# Fitting a minibinder to a NUDIX hydrolase

How can a small helical protein cover a patch of aromatic and aliphatic side chains while satisfying the polar groups beside it? That is the problem posed by this site on a NUDIX hydrolase from Bacillaceae. All structures and binding effects here are computed predictions, not experimental findings.

Target sequence: MKFHKPLLHHKESTVFETKSGSLFIEEKKAASVAVVVLHEGKITLVKQFRHQMAELTFELPGGGLESNEDAEQGAKRELKEETGIVAEQFTYLGKFHPQPYFINRFSHLYFTDSITSFGNQKLDEDEEIEVVHMPVSIVFKTIREGKISDGELGYALFLCQLNGFLPHK

Starting binder: GSSLERYFPALLEFLSYLVDDEELARRLAQLIMARARREFAEEERESGDDDAGRRERLFRQILAQHFYRVFESRRRADRLLRRSR

Computed backbone of the complex, before any changes:
């Protein structure tokens, strides 16, 4: 069963009104990727200032999929671009829908612990991203204290836990 | 046949790292596992897929979705409490 008729189109997004009166956004390019990188007991995060939120954030490396690349190719590309890290073996963790009742965006989540090299970031001129390698125990402490509240990170770490990929603390 | 109960220790351990209340962590783990098991049983009836690997991946995804609902709810409550100081 489809939603109600579309209310408006803007670029590659369409806004619908559901039968309950809520709004739902359908984006043509809904897929992103994110990667949990574990190396020597540390998880690689990207730290950046999000001007719309006026906050510093700690997030997994990742970004939107490009045309004609599959999710794993996108994960390798985004990891290298944002952190300079090259890894060869990626394990698929699953999909993450942050707001499935509001927007069709989702991420394919990957895990890797097979770093082959460390290089430099390749950021656009307007990007301010810092790479942080944070011990797993510190990541959990920071989430517990509410200083990191990113839903994607928590979800991906939980999938890693279920797969037995995280070290004991 | 693998038992879905084997994920309970991992779920409880993870929640114990996120909440500073052992009894709450245990109650949340029980709730999350019960809901995930119910949804998984419904998905199994519809699919009929008996590949052990795909079934375990499906359960982990369902379990993670129910975990996320609790995690997201707690995150929102914590933000409101901080703003109300």
């Amino acid at each position: 069963m489809k939603f109600h008729k579309p209310l408006l189109h803007h670029k590659e997004s369409t806004v619908f009104e559901t039968k309950s009166g809520s709004l739902f956004i359908e984006e043509k390019k809904a897929a992103s990727v994110a990667v949990v990188v574990l190396h020597e007991g540390k998880i690689t995060l990207v730290k950046q200032f999000r001007h719309q939120m006026a906050e510093l954030t700690f997030e997994l490396p990742g970004g939107g999929l490009e045309s004609n690349e599959d999710a794993e190719q996108g994960a390798k590309r985004e990891l290298k671009e944002e952190t300079g890290i090259v890894a060869e073996q990626f394990t698929y963790l699953g999909k993450f829908h942050p707001q499935p009742y509001f927007i069709n965006r989702f991420s394919h989540l990957y895990f890797t612990d097979s770093i082959t090299s460390f290089g430099n970031q390749k950021l656009d001129e307007d990007e301010e991203i810092e790479v942080v390698h944070m011990p797993v125990s510190i990541v959990f402490k920071t989430i517990r204290e509410g200083k990191i509240s990113d839903g994607e990170l928590g979800y991906a770490l939980f999938l890693c836990q279920l797969n037995g990929f995280l070290p004991h603390k | 046949g693998s038992s879905l109960e084997r994920y309970f220790p991992a779920l409880l351990e993870f929640l114990s790292y996120l909440v500073d209340d052992e009894e709450l962590a245990r109650r949340l783990a029980q709730l999350i596992m019960a809901r995930a098991r119910r949804e998984f049983a419904e998905e199994e009836r519809e699919s009929g897929d008996d590949d052990a690997g795909r079934r375990e991946r499906l359960f982990r995804q369902i379990l993670a979705q129910h975990f996320y609902r609790v995690f997201e709810s707690r995150r929102r409550a914590d933000r409101l409490l901080r703003r109300s100081r």

Each variant is built on the current lead, the best design so far, and compared with it. Residues belong to the binder unless marked as the target's.

## Around the target's F158 and L162

Say we put F67->K into helix 3: gain, loss, or no real change in binding? A large predicted loss. F67 rests against target F158, whereas the lysine variant cannot be placed reliably on the target. A charged side chain probably suits this aromatic surface poorly, and F67 stays.

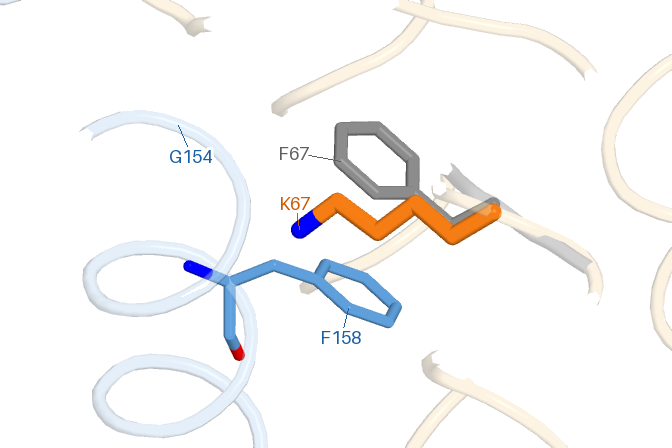
F67->K overlaid on the earlier pose near target G154 and F158, with the old side chain gray, the new one orange and target residues blue. Dashes in these pictures mark polar contacts in a single prediction; a bond that most other predictions lack is treated as absent in the text.

Is there any binding penalty from A10->L in helix 1? None; the prediction is a bonus, and this becomes the current lead. Leucine keeps alanine's backbone hydrogen bond to target Q161 and also reaches target L162. The added hydrophobic contact plausibly explains the gain.

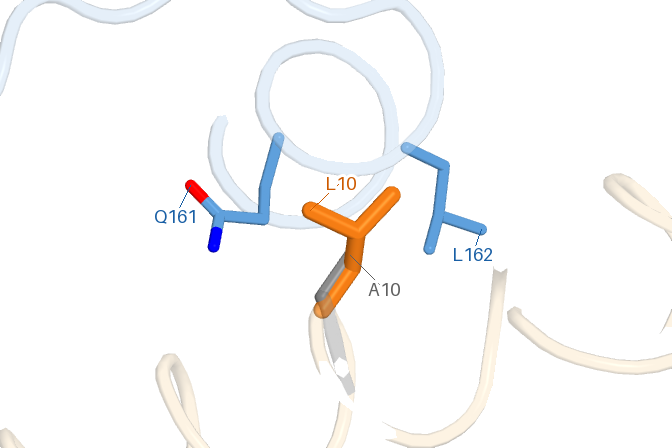
A10->L beside target Q161 and L162.

Could you say whether F8->Y, Y17->Q and F67->Y together favor binding? Yes, they are predicted to, and all three are carried forward. Position 8 makes no lasting target contact either way. Y17 lay against target K169; Q17 meets target F140 and hydrogen-bonds through its backbone to target R144, although Y17 also did both in the starting design. Y67 keeps an aromatic ring on target F158. No single mutation can take the credit.

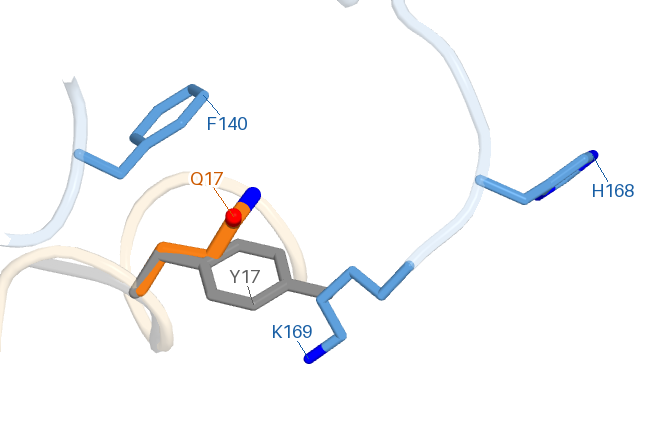
Y17->Q among target F140, H168 and K169.

## The rim and the positions beyond it

If we swap in Q61->R and Q65->H on helix 3, does the binder hold on any differently? Yes, its predicted hold weakens, so both are dropped. Position 61 loses its glancing contact with target K95 and Y155, while position 65 still only grazes that tyrosine. Elsewhere, D20 gains contact with target R144 and Y67 with target Y155, but R60 leaves target N163 and A64 leaves target L159. Those losses may outweigh the gains.

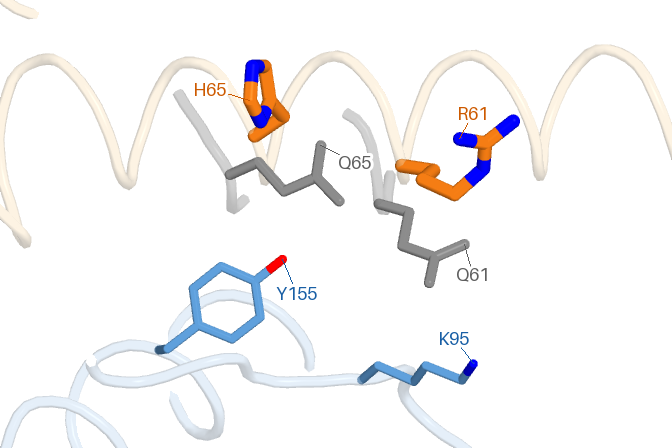
Q61->R and Q65->H near target K95 and Y155.

Could S3->T in helix 1 and A34->S in helix 2 cost the binder some grip? No, the modelled grip tightens, and both join the current lead. Neither position touches the target consistently before or after, so the contacts do not explain the gain.

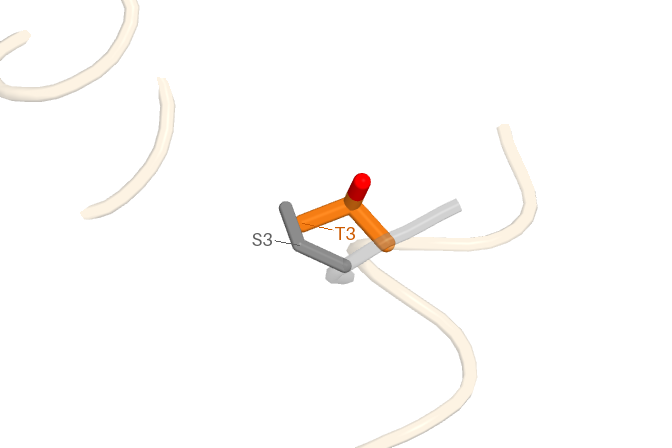
S3->T, with no target residue close enough to draw.

Suppose we build E72->Q and A77->R into helix 3: does binding rise, fall or stay level? It is predicted to fall, and the pair is set aside. Position 72 trades a faint touch on target G151 for one on target P98, and position 77 remains unengaged. Both mutations make the binder more positive, but the contacts offer no clear cause.

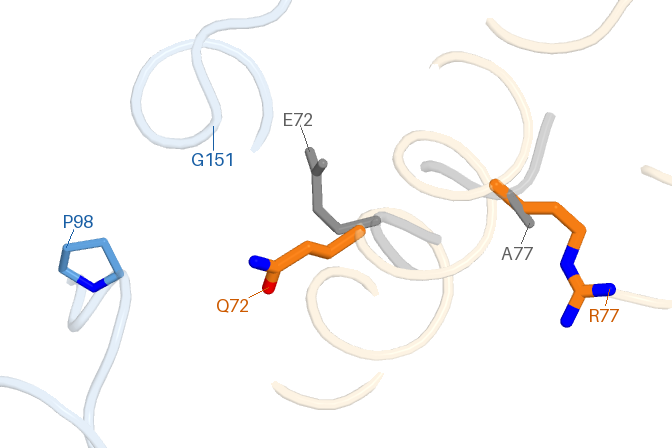
E72->Q and A77->R with target P98 and G151.

Does R79->K, further along helix 3, carry a binding penalty? No real penalty is predicted, and no bonus either, so R79 stays. Arginine only brushes target S149, while lysine hydrogen-bonds to it, and Y67 gains contact with target G154. Extra contacts need not improve a design.

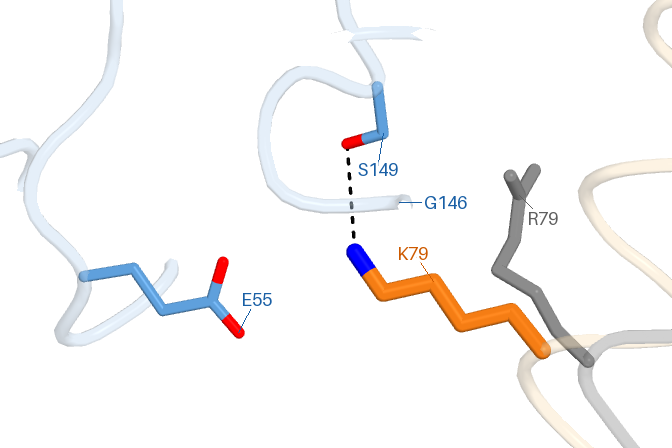
R79->K near target E55, G146 and S149.

Is E43->K in helix 2 a favorable change? It is predicted to be about neutral and is not kept. Neither side chain engages the target steadily, which may be why reversing the charge matters so little.

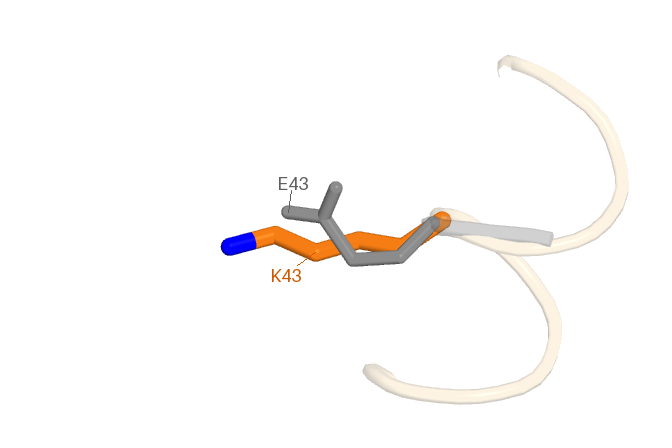
E43->K, with no target residue within drawing range.

## The flanks of the hydrophobic patch and the helix behind

With Y7->W in helix 1 and R75->T in helix 3, does the binder's hold change? Yes, it is predicted to weaken sharply, and the current lead stands. Tryptophan lies against target L162 as tyrosine did, but threonine loses arginine's hydrogen bond to the backbone of target I143. Threonine's shorter reach is a plausible cause, though the bulk of tryptophan could also contribute.

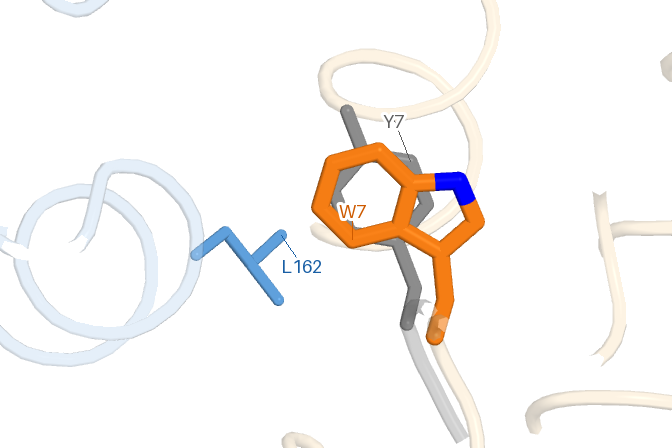
Y7->W beside target L162.

Might L10->F, L11->M and Q17->A, all in helix 1, loosen the grip? Yes, the computed grip loosens, and none is kept. F10 retains the backbone bond to target Q161 but loses target L162, suggesting that a flat ring fits here less well than leucine. M11 still meets target F158, and A17 preserves the contacts with target F140, R144 and K169. Elsewhere, E13 gains a hydrogen bond to target H168, while Y68 loses one to the backbone of target P98. Any of the three mutations could be responsible.

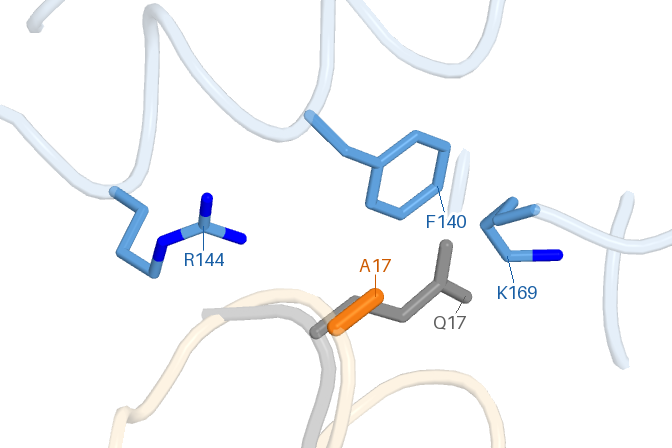
Q17->A with target F140, R144 and K169.

Say we introduce F40->Y in helix 2: gain, loss, or much the same? Much the same predicted binding, so F40 remains. Neither ring has a stable target contact, and although R79 now settles against target S149, this brings no evident benefit.

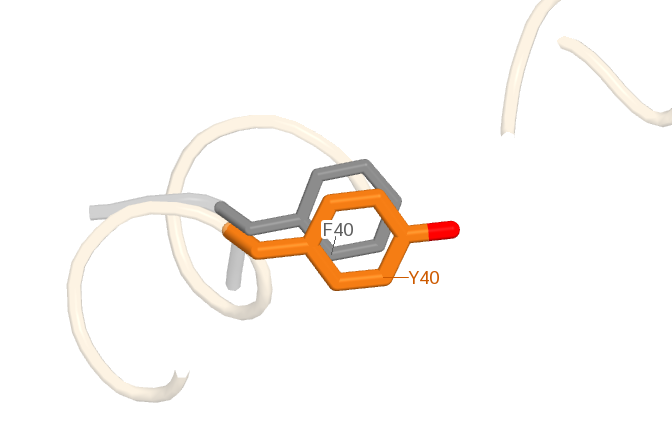
F40->Y, with no target residue near enough to show.

Any penalty from pairing E72->Q with S73->P in helix 3? Yes, a predicted penalty, and both are discarded. Position 72 again shifts its light touch from target G151 to P98, position 73 stays unengaged, and Y67 picks up target G154. Proline may disturb the helix, but E72->Q has now appeared in two unfavorable pairs and could itself be costly.

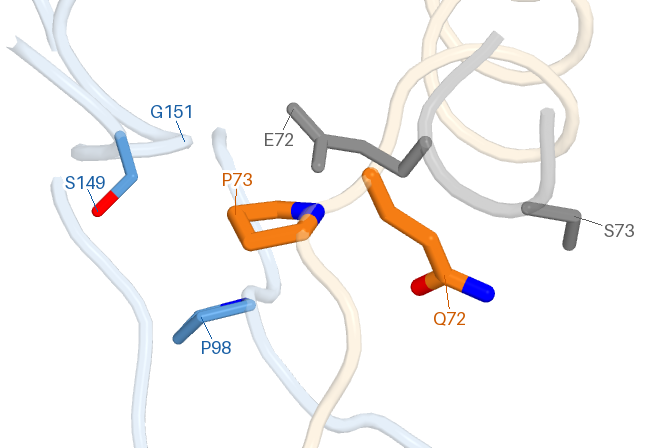
E72->Q and S73->P near target P98, S149 and G151.

## Along the target helix from Y155 to N163

Would you call Y7->A, R60->K and Q65->E favorable together? They are roughly neutral in the prediction, leaving the current lead unchanged. A7 gives up target L162, and L10 loses its backbone bond to target Q161. Meanwhile, K60 keeps arginine's contacts with target L162 and N163 and adds a hydrogen bond to the latter, and E65 sits more firmly against target Y155. The gains and losses may cancel.

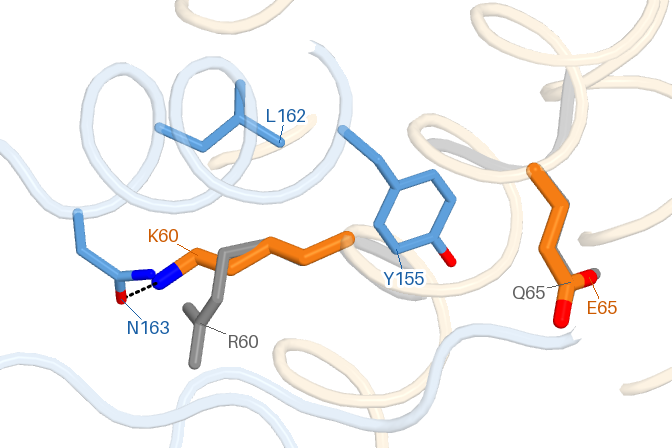
R60->K and Q65->E with target Y155, L162 and N163.

If we substitute L10->T, R60->L and Q65->I, is the target held any differently? Yes, far more weakly by prediction, and the variant is dropped. Beforehand, L10 and R60 both meet target L162, R60 also meets target N163, and Q65 skims target Y155. No dependable pose emerges afterward. A smaller, polar residue at 10 or purely hydrophobic ones at 60 and 65 might suit these surroundings poorly.

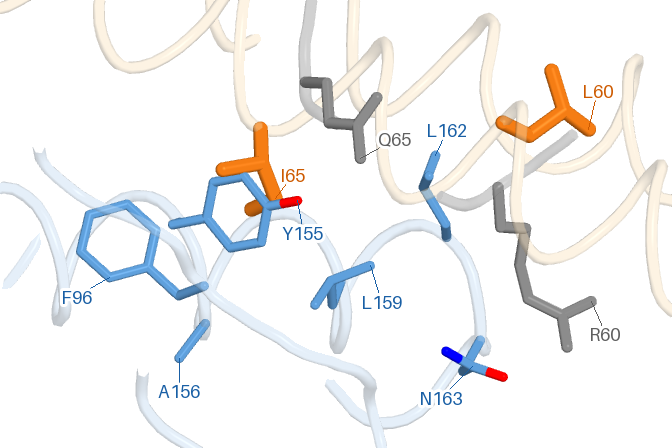
R60->L and Q65->I overlaid on the earlier pose, near target Y155, L159, L162 and N163.

Could E13->A, Q17->G and Q65->M cost some grip? Yes, a great deal of predicted grip, so none is adopted. The variant's placement is too uncertain to assign contacts. Alanine cannot reproduce E13's side-chain hydrogen bond to target Q161, and glycine may destabilize helix 1 where it meets target F140 and R144. Methionine's effect near target Y155 cannot be separated from these.

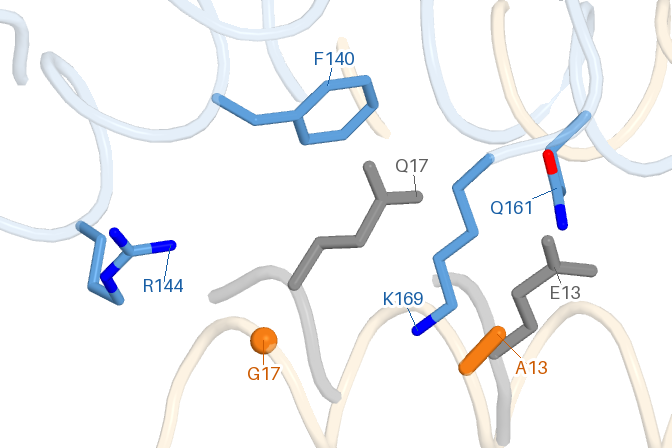
Q17->G and E13->A overlaid on the earlier pose, near target F140, R144, Q161 and K169.

## What the site asks of a binder

The best design carries S3->T, F8->Y, A10->L, Y17->Q, A34->S and F67->Y. It is predicted to be a far better binder than the start, with a confidently modelled interface.

Final binder: GSTLERYYPLLLEFLSQLVDDEELARRLAQLIMSRARREFAEEERESGDDDAGRRERLFRQILAQHYYRVFESRRRADRLLRRSR

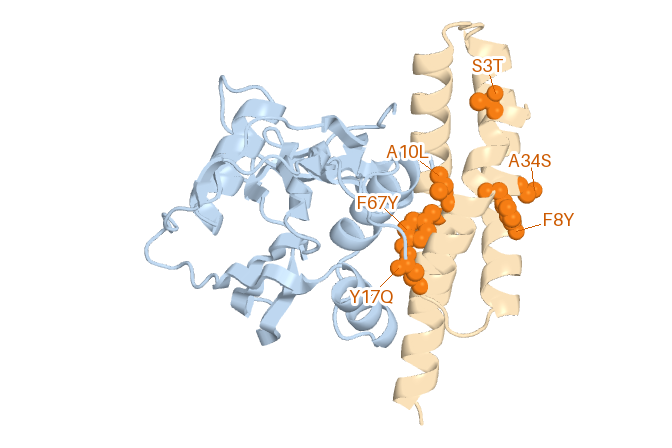
The final complex, with the target pale blue, the binder pale orange and side chains that differ from the start as orange spheres.

The predictions favor a hydrophobic face on helices 1 and 3. L11, F14, L63, A64 and an aromatic ring at 67 surround target F158, while L18 covers target F140 and I143. Y7 and L10 meet target L162, and leucine at 10 is the only gain traced to a single mutation. Y68 lies against target F96 and Y155 and hydrogen-bonds to the backbone of target P98.

Around that face, they favor polar partners: E13 for target Q161, D20 in a salt bridge with target R144, a long basic side chain at 60 beside target N163, and R75 reaching the backbone of target I143.

The clearest thing to avoid is lysine at 67. The predictions also discourage glycine or proline within the contacting helices, phenylalanine or threonine at 10, and replacing E72 or R75, though each of these warnings rests on mutations made in combination.